Biochemist: The target is Activator of Hsp90 ATPase homolog 1-like protein from Bacillales, possibly one domain of it: MIYQLYFSVSGEYEKIDYWVPLMNYFLSQSDTIEIHCWNEEAVVVEETKSMLKGSFETITENNLTIFKGNKALNVVTHLLSNNVNIEGEIKWFSIFLSKNSTTIFHSEHWGMEFFAPNVNEKDIAFIKSVMPIETNFNQYK

The starting nanobody, numbered sequentially like the target, is: DVQLQESGGGLVQAGGSLRLSCAASGSISSLYRLGWWRQAPGKEREFVARISSSGSTYLADSVKGRFTISIDSAENTLALQMNRLKPEDTAVYYCFAKDDRLYWGQGTQVTVSS

Structural biologist: Every structure and binding effect we discuss is a computed prediction, not a measurement.

Biochemist: What does R33T/R50Y/S54N do to the nanobody?

Structural biologist: Predicted binding is weaker. The mutations remove arginines from CDR1 and CDR2 and enlarge a CDR2 serine. Neither the mutant nor the starting design has a reliable placement on the target, so contacts cannot explain the difference. The starting design remains our reference.

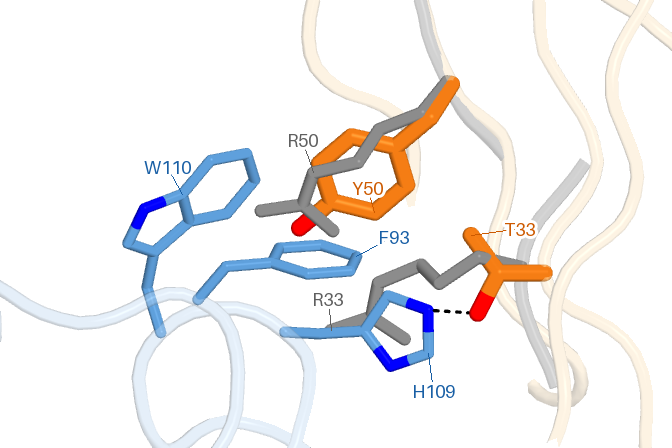
R33T/R50Y near target F93, H109 and W110, with the old binder laid onto the new pose, old side chains gray, new ones orange and target residues blue. These views use one predicted model apiece and draw its polar contacts as dashes; the description keeps to bonds found in a majority of the models.

Biochemist: And Y32G/S52D/S54A?

Structural biologist: This is predicted to impair binding too. CDR1 loses an aromatic ring, while CDR2 gains a negative charge and loses a hydroxyl. The binding position is still uncertain, so I cannot single out a cause.

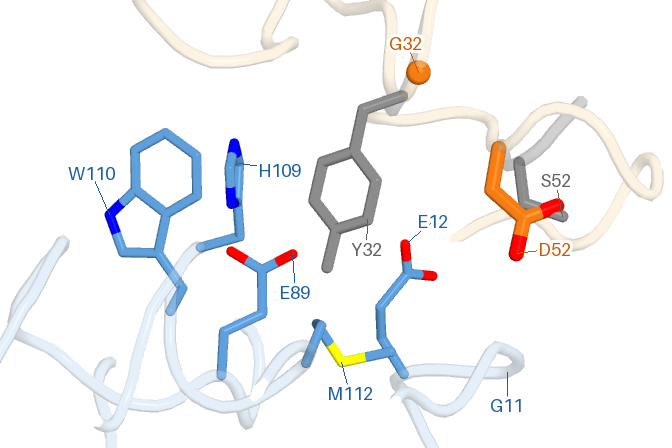
Y32G/S52D with target G11, E12, E89, H109, W110 and M112.

Biochemist: How does S54G fare on its own?

Structural biologist: The modelled interface improves, and the nanobody now adopts a credible pose. G54, in CDR2, only grazes target E12, so a direct contact hardly explains the gain. Glycine allows backbone angles that other residues resist, which may let the loop settle against the target. This mutant becomes the reference.

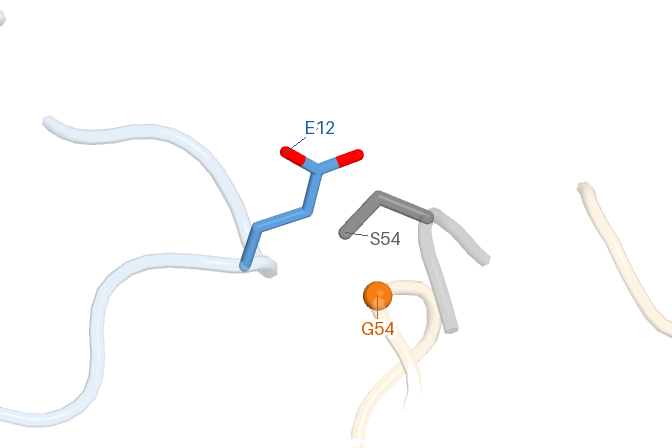
S54G beside target E12.

Biochemist: What about S52Y/G54S/D100N?

Structural biologist: The predicted effect is strongly negative, and the pose becomes uncertain again. In the reference, S52 hydrogen-bonds to target E14, while D100 in CDR3 bonds to target H109 and, through its backbone, to target W38. Tyrosine may be too bulky at 52, and asparagine removes the charge at 100. The mutant also gives up the helpful glycine, so the causes are entangled.

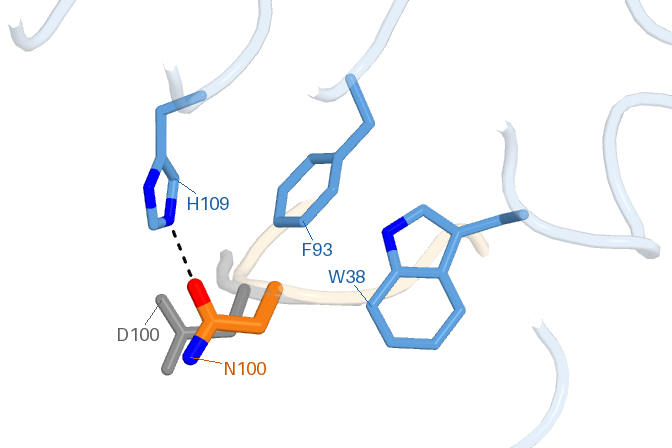
D100N with target W38, F93 and H109.

Biochemist: What happens with R33K/Y58M?

Structural biologist: Predicted binding is much weaker, with no dependable pose. The reference's R33 forms salt bridges with target E14 and E89 and a hydrogen bond to the backbone of target G11. Y58, in CDR2, rests against target E87 and G88. Lysine keeps the charge but lacks arginine's broad array of hydrogen-bond donors, and methionine lacks the flat ring. Either loss could matter.

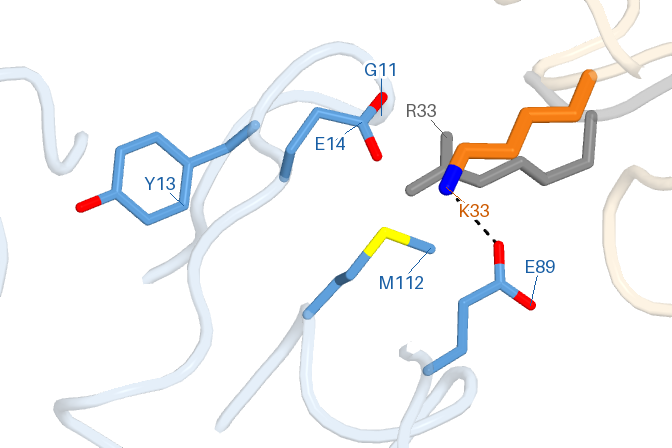
R33K with target G11, Y13, E14, E89 and M112.

Biochemist: And R33P/S53R?

Structural biologist: That pair is predicted to be very damaging, and again no clear pose emerges. Proline cannot supply R33's salt bridges or hydrogen bonding, and it constrains the backbone. S53 only brushes target G11 and E12, and arginine there may be too large, however attractive the nearby acid looks.

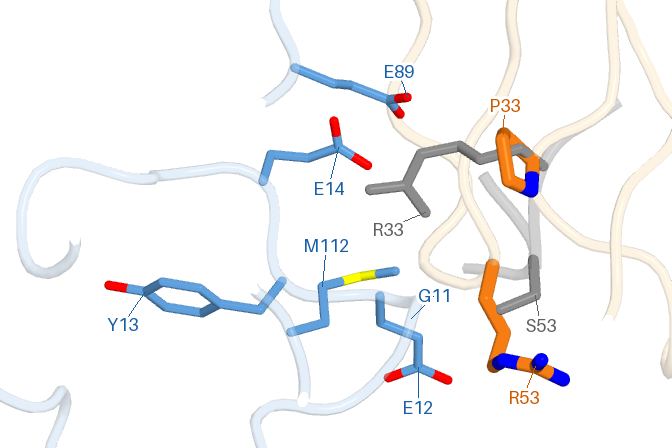
R33P/S53R laid onto the reference pose, with target G11, E12, Y13, E14, E89 and M112.

Biochemist: How about S56T?

Structural biologist: It is predicted to be tolerated, with essentially no change. Threonine keeps this CDR2 position against target E14 and adds a hydrogen bond to target E12. Binder S52 switches its hydrogen bond from E14 to E12, and the backbone of binder G54 also bonds to E12. Rearranging these polar contacts apparently brings no net benefit, so the reference keeps S56.

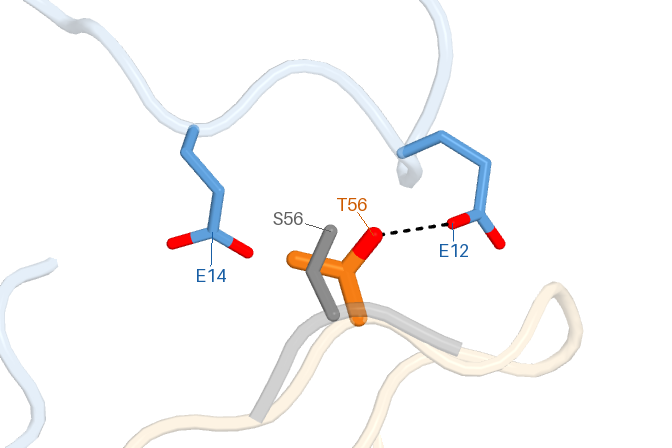
S56T with target E12 and E14.

Biochemist: What comes of S52T/D99R?

Structural biologist: Predicted binding is much stronger. Where S52 bonds to target E14, T52 lies against it and bonds to the backbone of target E12. Binder R33 and S53 gain hydrogen bonds to the target backbone at Y13 and E12 respectively, and binder Y32 now leans on target E113. In exchange, the salt bridges from binder R33 to target E14 and from binder K98 to target E89 go, as does D100's backbone bond to target W38.

Biochemist: Which mutation is responsible?

Structural biologist: This mutant cannot separate them. Threonine's methyl group may seat CDR2 more snugly. R99, in CDR3, only skims target H109 and W110, as aspartate does, but removing a negative charge could suit such an acidic surface. Both enter the reference.

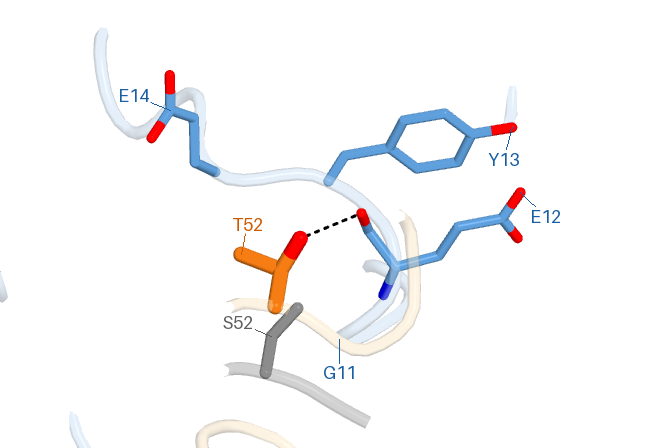
S52T with target G11, E12, Y13 and E14.

Biochemist: What does R99K/R101E/L102N do to CDR3?

Structural biologist: The modelled interface deteriorates sharply, leaving no reliable pose. In the reference, R101 lies against target W38, and L102 against target E40, E41 and W110. Glutamate brings a negative charge toward an acidic region, while asparagine removes a hydrophobic surface. Both seem likelier causes than the conservative change at 99, though none is isolated.

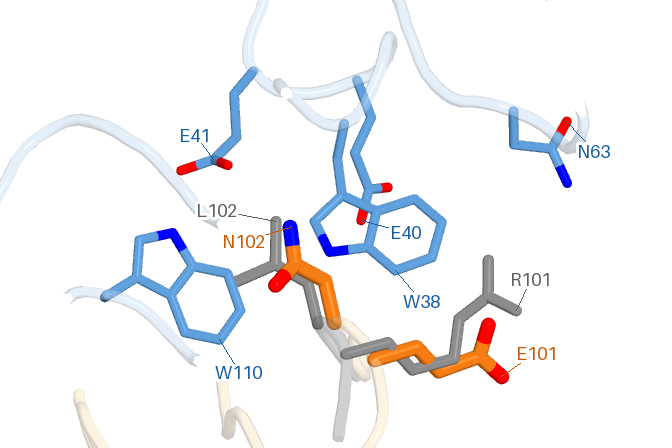
L102N/R101E laid onto the reference pose, with target W38, E40, E41, N63 and W110.

Biochemist: And S53T/S56L/R99Y?

Structural biologist: This combination is predicted to be advantageous. T53 keeps serine's hydrogen bond to the backbone of target E12 and adds close contact and hydrogen bonding with target G11, including a backbone-to-backbone bond. L56 extends its contact from target E14 to Y13, a suitable partner for a hydrophobic side chain. Y99 bonds to target H109 through its backbone, so its ring has no evident role. Any of these could contribute, and all three join the reference.

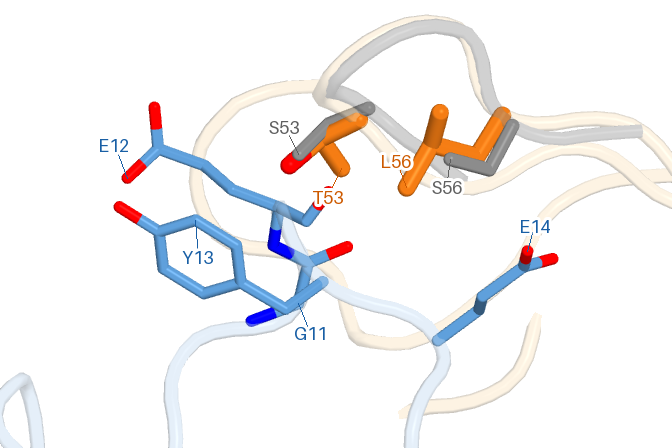
S53T/S56L with target G11, E12, Y13 and E14.

Biochemist: Where does L56I/K98V take us?

Structural biologist: To much weaker predicted binding and an uncertain pose. The reference's K98, in CDR3, forms a salt bridge with target E87 and lies along target W110. Valine has neither the charge nor the reach for that. Isoleucine branches closer to the backbone than leucine and may also fit differently against target Y13 and E14.

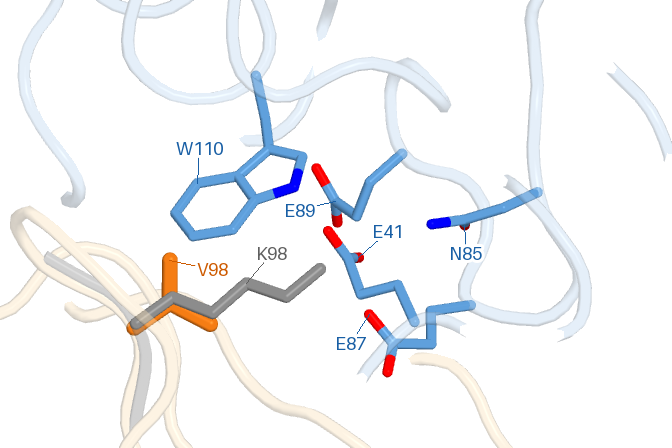
K98V laid onto the reference pose, with target E41, N85, E87, E89 and W110.

Biochemist: What about Y32V alone?

Structural biologist: It is predicted to impair binding severely. Y32 nestles against target H109, M112 and E113 and hydrogen-bonds to E113, whereas valine makes no lasting contact. Binder L31 picks up M112 and E113, and binder K98 regains its salt bridge to target E89, evidently without compensating. Binder R33 and T52 lose hydrogen bonds to the target backbone, and binder R50 loses its salt bridge to target E14. I infer that the tyrosine helps position both CDR1 and CDR2.

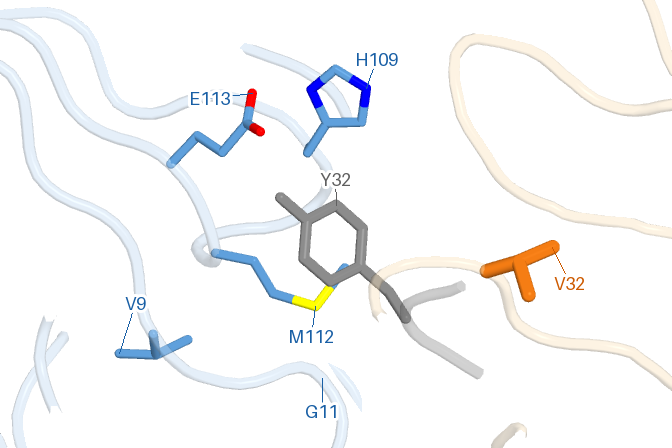
Y32V with target V9, G11, H109, M112 and E113.

Biochemist: How does L102F fare?

Structural biologist: The predicted effect is strongly negative. Phenylalanine keeps leucine's contacts with target E40, E41 and W110, and even adds target W38. However, framework residue W104 of the binder trades its hydrogen bond to target E40 for simple contact, and binder T53 no longer sits against target G11. The larger ring may shift the nanobody, but these modest changes do not fully explain so large a loss.

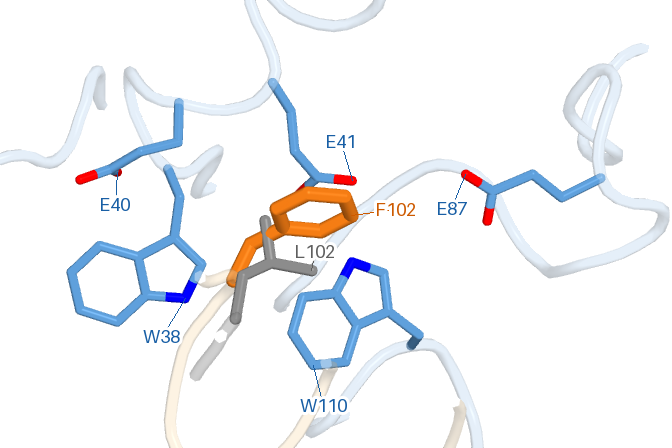
L102F with target W38, E40, E41, E87 and W110.

Biochemist: And L56G/F96I/Y99R?

Structural biologist: Predicted binding is weaker. Glycine gives up leucine's contact with target Y13 and scarcely reaches E14. F96, in CDR3, rests on target E87, but isoleucine finds no steady partner. Arginine at 99 lacks the backbone bond to target H109. Binder L102 gains contact with target W38, while binder T53 loses its snug fit against G11. Thinner packing is a plausible cause, though I cannot assign it to one mutation.

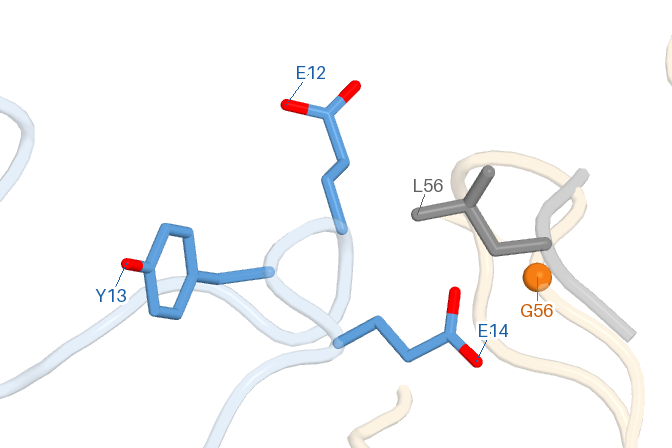
L56G with target E12, Y13 and E14.

Biochemist: What does Y32L do?

Structural biologist: The modelled interface deteriorates markedly. Leucine makes only glancing contact with target H109 and M112 and loses E113. The bonds from binder R33, R50 and T52 that disappear with valine disappear here too, and new hydrogen bonds from binder residues 52 to 54 to target E12 do not make up for them. Both mutants suggest that hydrophobicity alone is insufficient at 32, although they cannot distinguish the value of the ring from that of the hydroxyl.

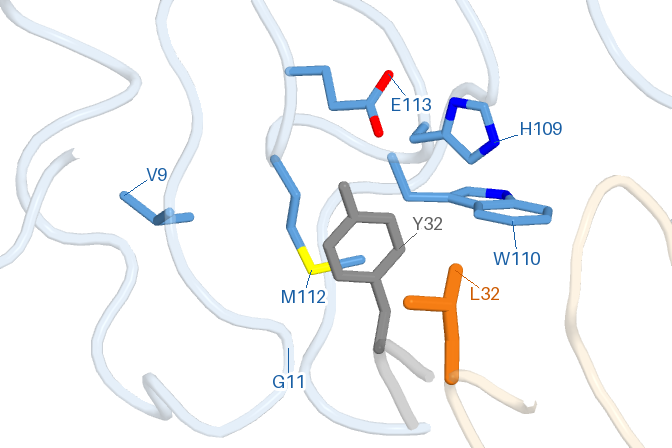
Y32L with target V9, G11, H109, W110, M112 and E113.

Biochemist: What about T52H/Y58H/K98Y?

Structural biologist: It is predicted to be highly damaging, with no trustworthy pose. Histidine may crowd the spot where T52 fits against target E12 and E14, and it offers target E87 and G88 a smaller, more polar ring than Y58. Tyrosine at 98 cannot form lysine's salt bridge with E87. That echoes K98V, although both mutants carry other changes.

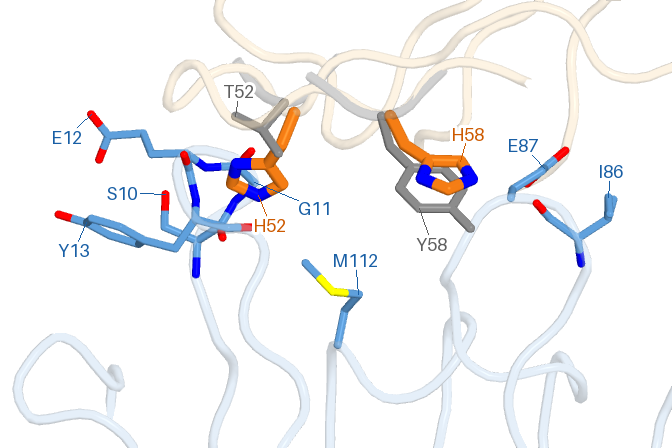
T52H/Y58H laid onto the reference pose, with target S10, G11, E12, Y13, I86, E87 and M112.

Biochemist: And T53S/L56S/Y99D, which restores the starting residues there?

Structural biologist: Predicted binding is far weaker. S53 only brushes target G11 and E12, S56 keeps target E14 but loses Y13, and D99 lacks the backbone bond to target H109. Binder Y32, T52 and L102 also lose contact with target E113, E14 and E40 respectively, despite new contacts from binder K98 and D100. T52 and G54 are still present, so they apparently cannot sustain this fit by themselves.

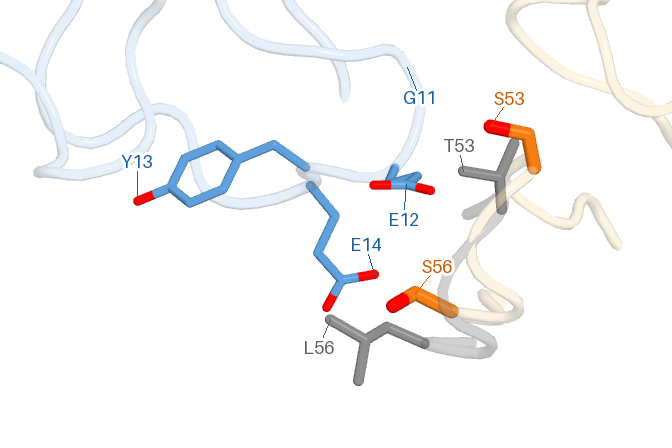
T53S/L56S with target G11, E12, Y13 and E14.

Biochemist: What is the effect of Y58F?

Structural biologist: The predicted effect is neutral. Phenylalanine covers target E87 and G88 just as tyrosine does, suggesting that the ring makes the contact and the hydroxyl is dispensable. The reference keeps Y58.

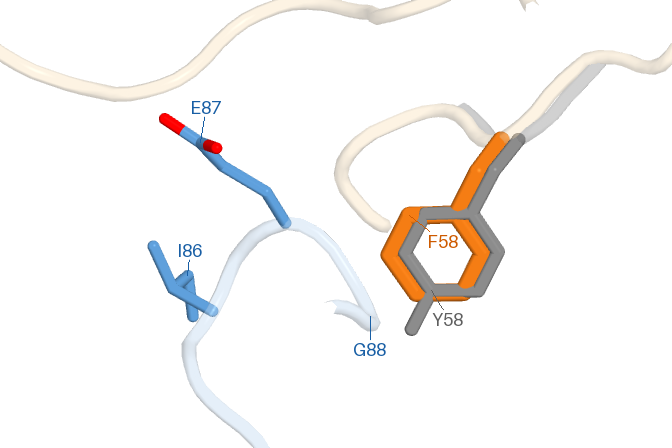
Y58F with target I86, E87 and G88.

Biochemist: Which design comes out best overall?

Structural biologist: The one carrying S52T/S53T/S54G/S56L/D99Y, with a confidently modelled interface and much stronger predicted binding than the start: DVQLQESGGGLVQAGGSLRLSCAASGSISSLYRLGWWRQAPGKEREFVARITTGGLTYLADSVKGRFTISIDSAENTLALQMNRLKPEDTAVYYCFAKYDRLYWGQGTQVTVSS

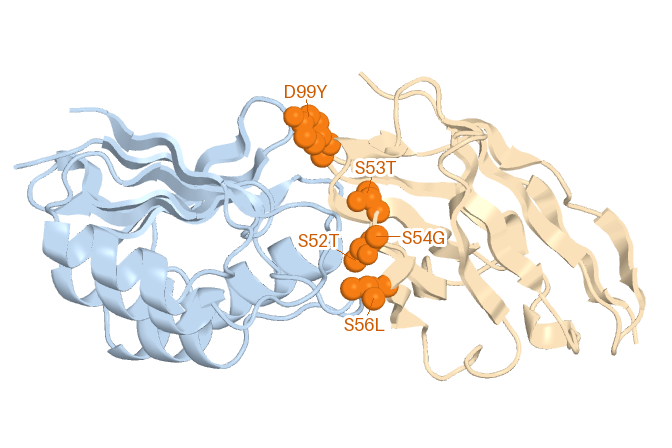
The whole final complex, with the target pale blue, the binder pale orange and side chains that differ from the start as orange spheres.

Biochemist: So what does this target want from a binder?

Structural biologist: The predictions favor positive charges placed to meet its glutamates: binder R33 with target E89, R50 with E14 and E89, and K98 with E87. Along the target loop from G11 to E14, they favor threonines at binder 52 and 53 that bond to its backbone, glycine at 54, and leucine at 56 against target Y13.

They also favor tyrosine at binder 32, against target H109, M112 and E113, and either tyrosine or phenylalanine at 58. Binder W37, F47 and F96 complete an aromatic surface over target I86 and E87. In CDR3, Y99 bonds to target H109 through its backbone, R101 meets target W38, and L102 fits against target E40, E41 and W110, with binder W104 bonding to E40.

The clearest things to avoid are valine or leucine at 32 and phenylalanine at 102. Less certainly, since those mutations come in groups, the predictions disfavor replacing R33 or K98, putting bulky residues at 52 or 53, and adding acids to CDR3.